# Side-chain choices for a nanobody against a Prochlorococcus HEAT repeat

The target is a HEAT repeat protein from Prochlorococcus: MTKNKDPNQESLAEIAIDPDVLARELALEIEIDPLEQIDEDVFLKGLNITQECDEALKMLKGNREERIQGLRIFCEYRDQRSFPLLLPLLDQPCPVERMSAVYALGRNPCPSAVQKLVCLLKTDDNAYVRRATAWSLANYDNQIVLEPLINALKNDVAAVRLWSSSSLAEIGNVSFENAQLAAEQLLISLKIDNESGVRSNCIWSLCRLYEKLNNTFQESFVDECTKIALFDKEPSVMEEAKTALDSMGMQGFYN

The starting nanobody, numbered sequentially rather than by an antibody scheme, is: QVQLQESGGGLVQAGGSLRLSCAASGATHGISAMAWYRQAPGKEREFVAAIRHDGSTKYADSVKGRFTISRDNAKNTVYLQMNSLKPEDTAVYYCAAAVRFPFFPFLYWGQGTQVTVSS

The two are predicted to dock like this:
């Protein structure tokens, strides 16, 4: 269940994620102006995609540094030939390599990876690996993904809760039953989570699930959005609530 | 997984108008912004206009007052109304979507639609 650590790998796994550093990284993610990032076309430079993927496949068979370089390519490009090379990398002792493999498998969803990814979300010692897993699992259409994401939203560190709340929009939207299970935790987290980014994601996800929610959850969501639009102290959360109410035709609830 | 479908390009006389549209699908973590870029033959791709999730907009100086970006959130669709077109507006216009990803947005690009403005 827990990962077996040898002394050299424990020092890597015990690189403690300073909660203050992780909180600052989360704040930067929330505050990034997406238009500033659009002007930096780092991912779409006129690369020969086939040549890049062929080279990356060779890199995945090399040493750790080469494998990390190859993994960066598969974070940007889809190539099904990567699947058998990506899956074993989820077991690597280096957390940077595991995290990179998880992001690559989010970009390159491989159905046979889903059980290992769920295991990483539940049990990986490294919060960066768990954060990557919470993001990547949104792309996996498998029932076993739902409960681990709900659990992570409830119990994990802020950065993992943030991406778990976002992923539940897609995973909850699979069925009426899944929507109720996801919404139960999303509504709790919307009311109590300390991180504004998590609360904003809960609003966004609940809005996407709205048409599949029972009447009780729909009413609770609208009531909470109304309170947030009128009284929340975080402008980004207020604006997300207003956007949700507007999209449902309920602008009058906060004017 | 994000797919961008552009339409509305074509040939138009100088002083004329065109309306481009770009529909996005498959965004699992939501789209934080959508934008238009353009590339004339032999030139680098350049920013034209963008609209953020909150509705705020940004324009290149060369198109301010002539182009208007707007969106339909229900359909994840962005529009570029291009008025008072000039021959220098001739380019392939690319839609871009910024999809949420840890650290910074992950960018997706459409295939482009040709706009040709004749003298």
């Amino acid at each position: 269940m827990t990962k077996n650590k040898d002394p050299n790998q424990e020092s890597l796994a015990e690189i403690a994620i300073d909660p203050d550093v992780l909180a600052r990284e989360l704040a930067l993610e929330i505050e990034i102006d997406p238009l500033e990032q659009i002007d930096e076309d780092v991912f779409l430079k006129g690369l020969n995609i086939t040549q890049e993927c062929d080279e990356a496949l060779k890199m995945l068979k090399g040493n750790r540094e080469e494998r990390i370089q190859g993994l960066r390519i598969f974070c940007e490009y889809r190539d099904q030939r990567s699947f058998p090379l990506l899956l074993p990398l989820l077991d690597q002792p280096c957390p940077v390599e595991r995290m990179s493999a998880v992001y690559a498998l989010g970009r390159n969803p491989c159905p046979s990876a889903v059980q290992k990814l769920v295991c990483l979300l539940k049990t990986d010692d490294n919060a960066y690996v768990r954060r990557a897993t919470a993001w990547s699992l949104a792309n996996y259409d498998n029932q076993i993904v739902l409960e681990p994401l709900i659990n992570a939203l409830k119990n994990d560190v802020a950065a993992v809760r943030l991406w778990s709340s976002s992923s539940l929009a897609e995973i909850g939207n699979v069925s009426f039953e899944n929507a109720q299970l996801a919404a139960e935790q999303l509504l709790i987290s919307l009311k109590i989570d300390n991180e504004s980014g998590v609360r904003s994601n809960c609003i966004w996800s609940l809005c996407r699930l709205y048409e599949k929610l029972n009447n009780t959850f729909q009413e609770s969501f609208v009531d909470e959005c109304t309170k947030i639009a009128l009284f929340d102290k975080e402008p980004s959360v207020m604006e997300e609530a207003k956007t949700a109410l507007d999209s449902m035709g309920m602008q009058g609830f906060y004017n | 997984q994000v797919q961008l479908q552009e339409s509305g390009g074509g040939l138009v006389q100088a002083g004329g108008s065109l309306r481009l549209s770009c529909a996005a699908s498959g965004a699992t973590h939501g789209i934080s912004a959508m934008a238009w870029y353009r590339q004339a033959p032999g030139k680098e791709r350049e920013f034209v206009a963008a609209i953020r999730h909150d509705g705020s907009t940004k324009y290149a100086d060369s198109v301010k007052g002539r182009f208007t970006i707007s969106r339909d959130n229900a359909k994840n669709t962005v529009y570029l109304q291009m008025n008072s077109l000039k021959p220098e507006d001739t380019a392939v216009y690319y839609c871009a979507a910024a999809v949420r990803f840890p650290f910074f947005p992950f960018l997706y690009w459409g295939q482009g639609t040709q706009v040709t403005v004749s003298s």

Every structure and binding outcome here comes from computation, and none from measurement.

## H29F

The binder's His29, in CDR1, nestles among target Trp135, Ala138, Trp163, Ser166 and Ser167, hydrogen bonding to Ser166 and the Trp135 backbone. Is binding enhanced by phenylalanine here?

No, predicted binding is greatly diminished, and the starting design stays. The mutant has no reliable pose. Phenylalanine is larger and lacks histidine's ring nitrogens, so it probably crowds the site while giving up the hydrogen bonds.

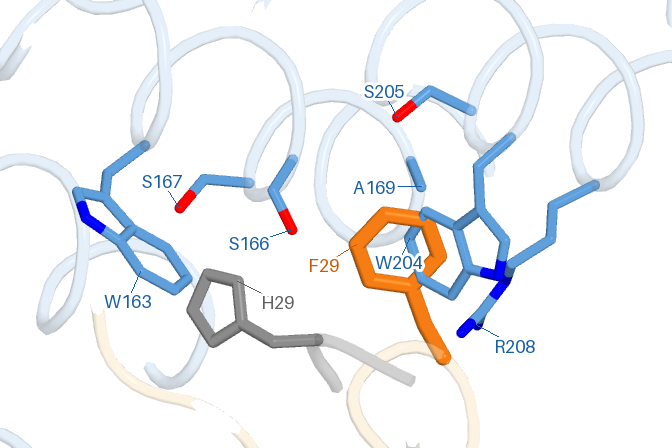
H29F overlaid on the earlier pose, with the old side chain gray, the new one orange, and target residues including Trp163, Ser166 and Ser167 blue. Here and below, any dashes link polar atoms that lie close in one sampled model; some don't hold up in repeat predictions, and the text doesn't count them.

## P102K

In CDR3, the binder's Pro102 rests against target Tyr103, Arg131, Trp135 and Trp163. How would lysine change the interaction?

It would weaken it sharply, according to the prediction, and the edit is dropped. No dependable complex emerges. Proline's compact ring likely suits these aromatic neighbors and steadies the loop, whereas lysine brings flexibility and a positive charge close to target Arg131.

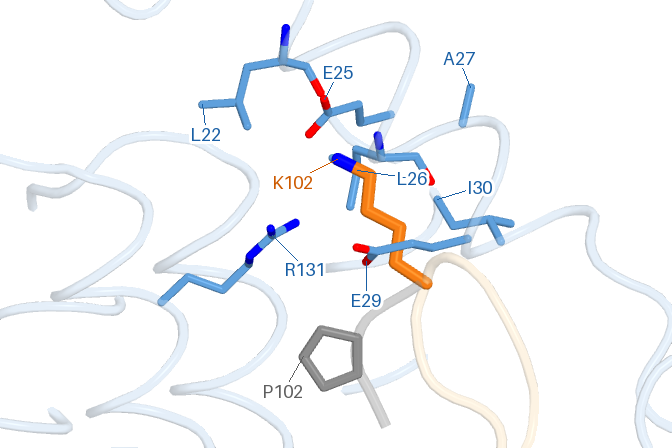
P102K overlaid on the earlier pose, near target Glu25, Glu29 and Arg131.

## P105T

Further along CDR3, the binder's Pro105 touches target Pro34 and Gln37. Does threonine here damage binding?

It does; predicted binding suffers, so proline stays. The mutant's placement is uncertain. One plausible reason is that proline restricts the backbone to a useful shape and offers a nonpolar surface that threonine only partly replaces.

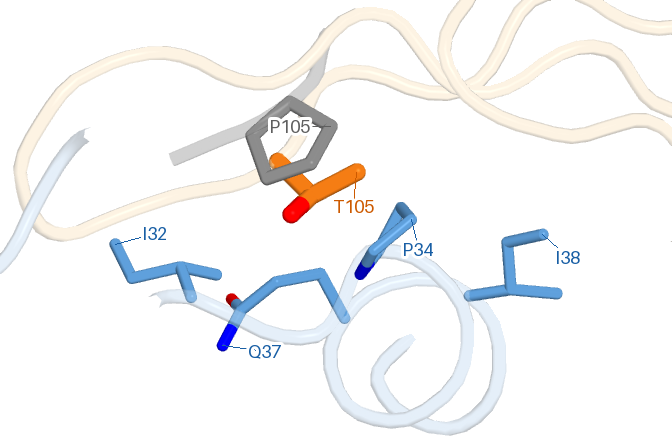
P105T overlaid on the earlier pose, beside target Pro34, Gln37 and Ile38.

## F103M

The binder's Phe103, in CDR3, lies against target Arg131, and its backbone hydrogen bonds to target Glu29. Does a methionine mutant bind better or worse than the best design so far?

Better; modelled binding improves, and F103M is carried forward. Met103 keeps the backbone bond and leans on target Glu25 instead of Arg131. Elsewhere, binder Gln1 gains contact with target Arg78, and binder Arg45 with target Glu40. A flexible, uncharged chain may settle here more easily than a rigid ring, though the distant contacts could also contribute.

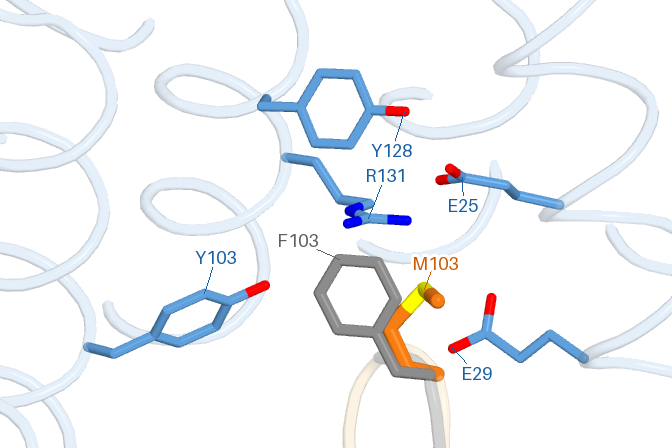
F103M with target Glu25, Glu29 and Arg131.

## M103K

The binder's Met103 now touches target Glu25, with its backbone bonded to Glu29. Is lysine in its place a help, a hindrance or neither?

A large hindrance in the prediction, so methionine remains. The mutant cannot be placed with confidence. The nearby glutamates might seem to invite a positive charge, but target Arg131 is also close. Repulsion, or the cost of shielding lysine's charge from water, may outweigh any attraction.

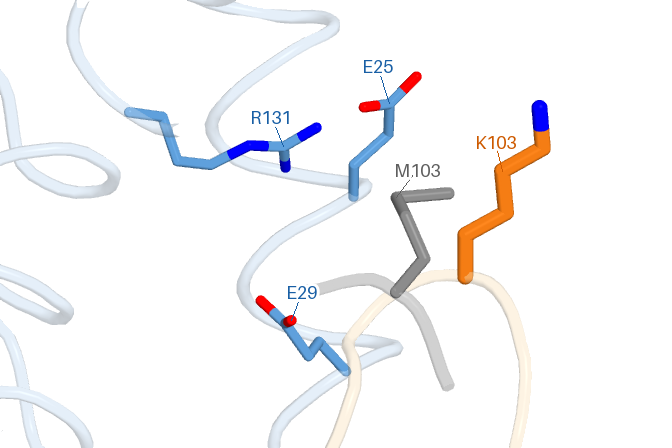
M103K overlaid on the earlier pose, among target Glu25, Glu29 and Arg131.

## L107F

The binder's Leu107, late in CDR3, sits against target Gln37 and Ile38. Is binding enhanced by phenylalanine?

Yes, computed binding is enhanced, and L107F joins F103M. Phe107 touches the same target residues, so the contacts alone do not explain the gain. Its broader ring may simply cover this patch more fully.

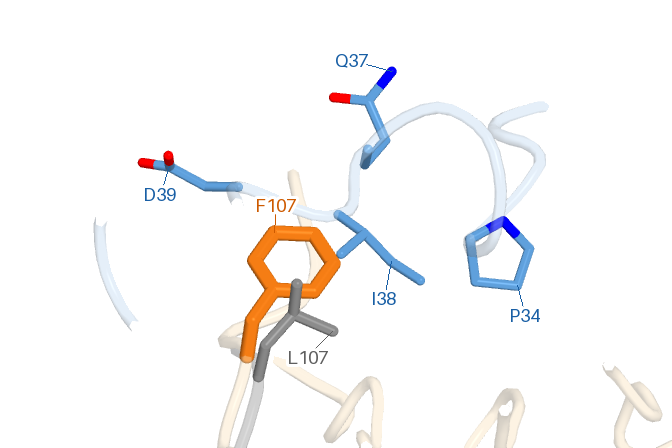
L107F beside target Gln37 and Ile38.

## H29L

The binder's His29 still lies against target Trp135 and Trp163, bonded to Ser166 and the Trp135 backbone. How would leucine change the interaction?

It would be expected to weaken it greatly, and histidine is retained. There is no trustworthy pose to inspect. Leucine is close to histidine in size, which suggests that bulk alone does not explain the phenylalanine result: both replacements lack polar side-chain atoms.

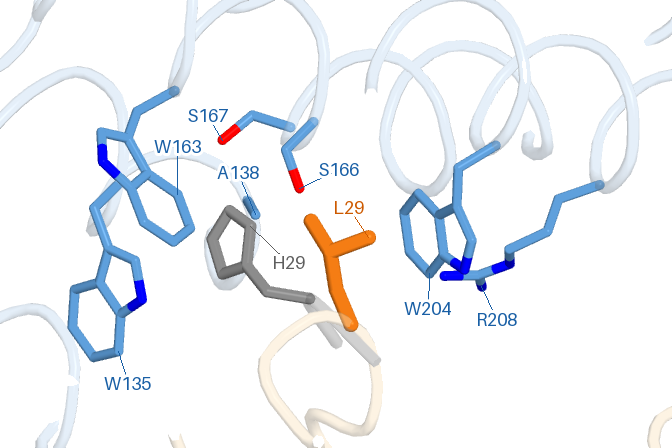
H29L overlaid on the earlier pose, with target Trp135, Trp163 and Ser166.

## Y108F

At the end of CDR3, the binder's Tyr108 rests on target Arg107 and hydrogen bonds to it. Does phenylalanine here damage binding?

It does; predicted binding suffers badly, and tyrosine stays. The modelled complex becomes unreliable. Since the edit removes only a hydroxyl group, the hydrogen bond to target Arg107 is the likeliest thing the design misses.

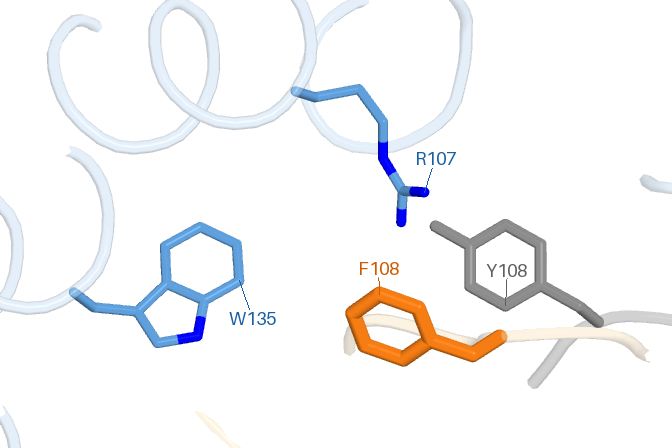
Y108F with target Arg107 and Trp135.

## D54R

The binder's Asp54, in CDR2, only grazes target Thr243. For someone deciding whether to order the arginine mutant, does it bind better or worse than the best design so far?

Better; predicted binding improves, and D54R is kept alongside F103M/L107F. Arg54 forms a salt bridge with target Glu240, hydrogen bonds to Ser200, and lies along Ser236 and Glu239. The gain comes even though binder Tyr108 and Trp109 lose their packing against target Arg107 and Val42, respectively. A long, positive side chain probably suits this acidic patch, which a short, negative one would tend to repel.

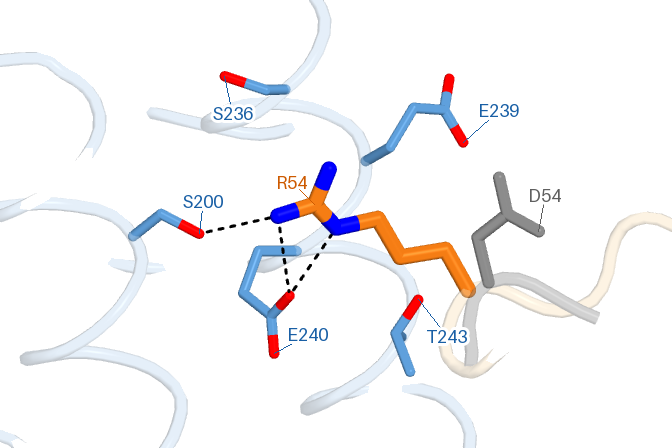
D54R with target Ser200, Ser236, Glu239 and Glu240.

## M103Y

In the best design so far, the binder's Met103 contacts only target Glu25. What is the verdict on tyrosine: a help, a hindrance or neither?

A hindrance, as computed, so methionine is kept. The new tyrosine makes a backbone hydrogen bond to target Glu29 and both touches and hydrogen bonds to Arg131, while binder Tyr37 loses contact with target Glu40. Added local bonds need not improve the whole interface. As with phenylalanine, a rigid ring may fit less comfortably than methionine.

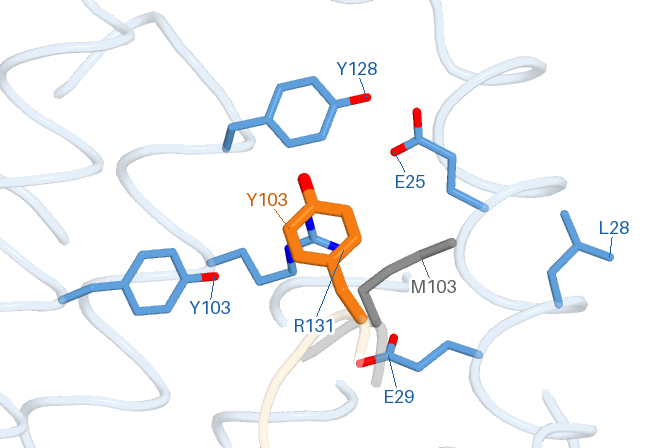
M103Y with target Glu25, Glu29 and Arg131.

## R100S

The binder's Arg100, in CDR3, runs along target Trp163 and hydrogen bonds to Ser166 and Asn201. Is binding enhanced by serine?

No, it is severely diminished in the prediction, and arginine remains. No convincing binding arrangement is found. Serine can hydrogen bond, but it is probably too short to reach those partners or cover the tryptophan.

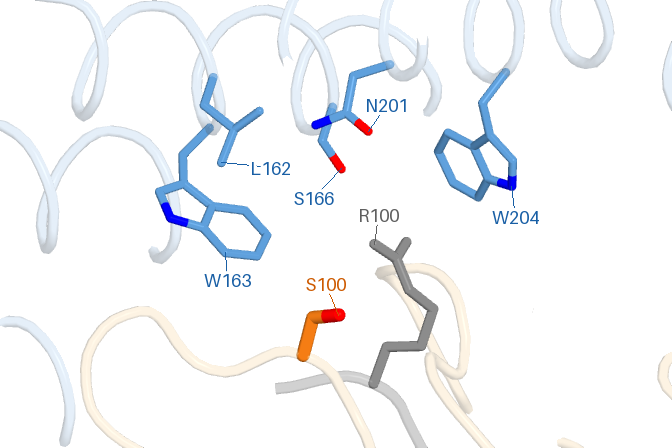
R100S overlaid on the earlier pose, near target Trp163, Ser166 and Asn201.

## R54W

The binder's Arg54 pairs with target Glu240, bonds to Ser200, and touches Ser236 and Glu239. How would tryptophan change the interaction?

It would weaken it, by this prediction, so arginine stays. Trp54 retains only the contact with target Glu239, and binder Tyr37 parts from target Glu40. Arginine's advantage over both aspartate and tryptophan therefore seems to lie in positive charge and reach more than size.

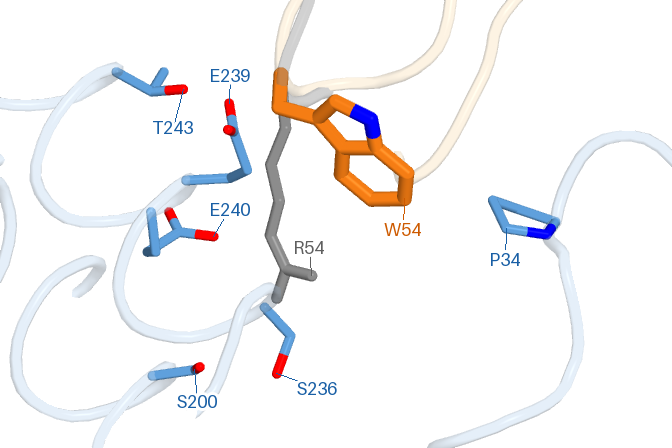
R54W with target Ser200, Glu239 and Glu240.

## F101I

The binder's Phe101, in CDR3, meets target Tyr103 and Trp135. Does isoleucine here damage binding?

It does; modelled binding suffers, and the edit is set aside. Ile101 touches the same pair. Binder Arg100 gains a backbone hydrogen bond to target Trp135, while binder Thr28 loses one to target Arg208. The contacts give no clear explanation, but a flat ring may match these aromatic neighbors better than a branched chain.

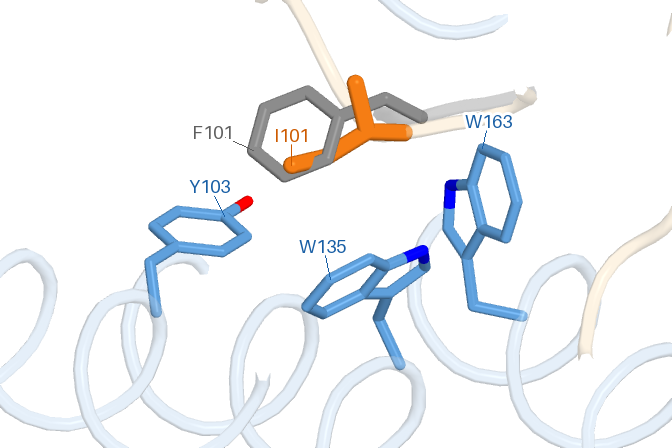
F101I with target Tyr103, Trp135 and Trp163.

## H29M

The binder's His29 keeps its hydrogen bonds to target Ser166 and the Trp135 backbone, with Ala138, Trp163 and Ser167 around it. Does a methionine mutant bind better or worse than the best design so far?

Much worse; predicted binding drops steeply, and histidine stays. The mutant's position on the target is unresolved. Methionine can bend to fit a cavity, but flexibility apparently cannot substitute for a hydrogen-bonding ring.

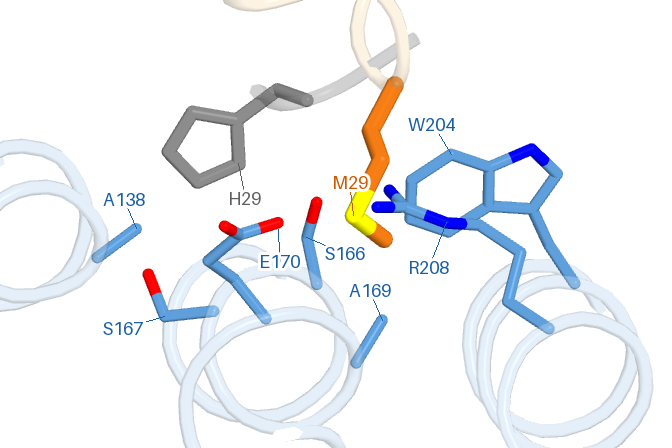
H29M overlaid on the earlier pose, near target Ala138, Ser166 and Ser167.

## H29F with F103M/L107F/D54R

The binder's His29 has the same partners as at the start, including target Trp135, Trp163 and Ser166. With F103M/L107F/D54R already present, is phenylalanine a help, a hindrance or neither?

A large predicted hindrance once again, and it is not adopted. The mutant still lacks a credible pose. Gains elsewhere do not appear to make up for losing histidine's fit and hydrogen bonds.

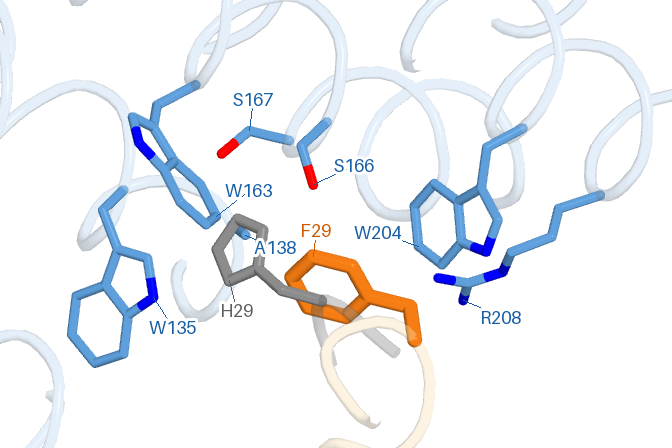
H29F overlaid on the earlier pose, with target Trp135, Trp163 and Ser166.

## What the target wants from a binder

The best design overall carries F103M/L107F/D54R. It has a confidently modelled interface and is predicted to bind far better than the start: QVQLQESGGGLVQAGGSLRLSCAASGATHGISAMAWYRQAPGKEREFVAAIRHRGSTKYADSVKGRFTISRDNAKNTVYLQMNSLKPEDTAVYYCAAAVRFPMFPFFYWGQGTQVTVSS

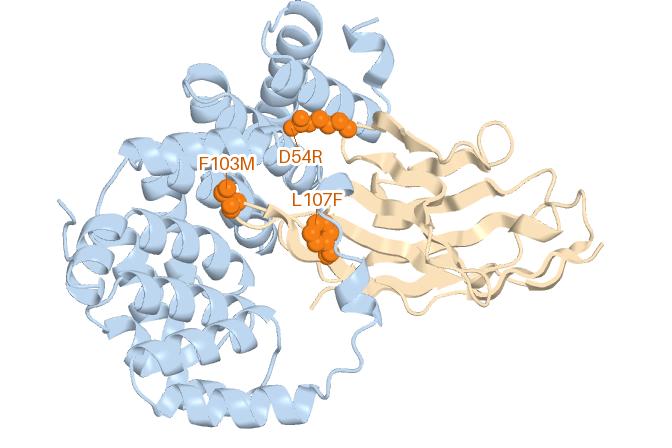
The whole final complex, with the target pale blue, the binder pale orange and the side chains changed by F103M/L107F/D54R as orange spheres.

The predictions favor an interface built around target Trp135 and Trp163. There, binder His29 and Arg100 combine close packing with hydrogen bonds, while Phe101 supplies an aromatic ring and Pro102 a compact, rigid turn. Binder Tyr108 appears to need its hydroxyl for target Arg107.

Beyond that core, they favor proline at binder position 105 and phenylalanine at 107, against the target stretch from Pro34 to Ile38. They also favor flexible, uncharged methionine at binder position 103, and a long, positive arginine at 54 facing target Glu239 and Glu240.

On the binder, the predictions disfavor aspartate or tryptophan at 54, isoleucine at 101, phenylalanine or tyrosine at 103, and threonine at 105. They weigh most heavily against nonpolar replacements for His29, shortening Arg100 to serine, placing lysine at 102 or 103, and removing the Tyr108 hydroxyl.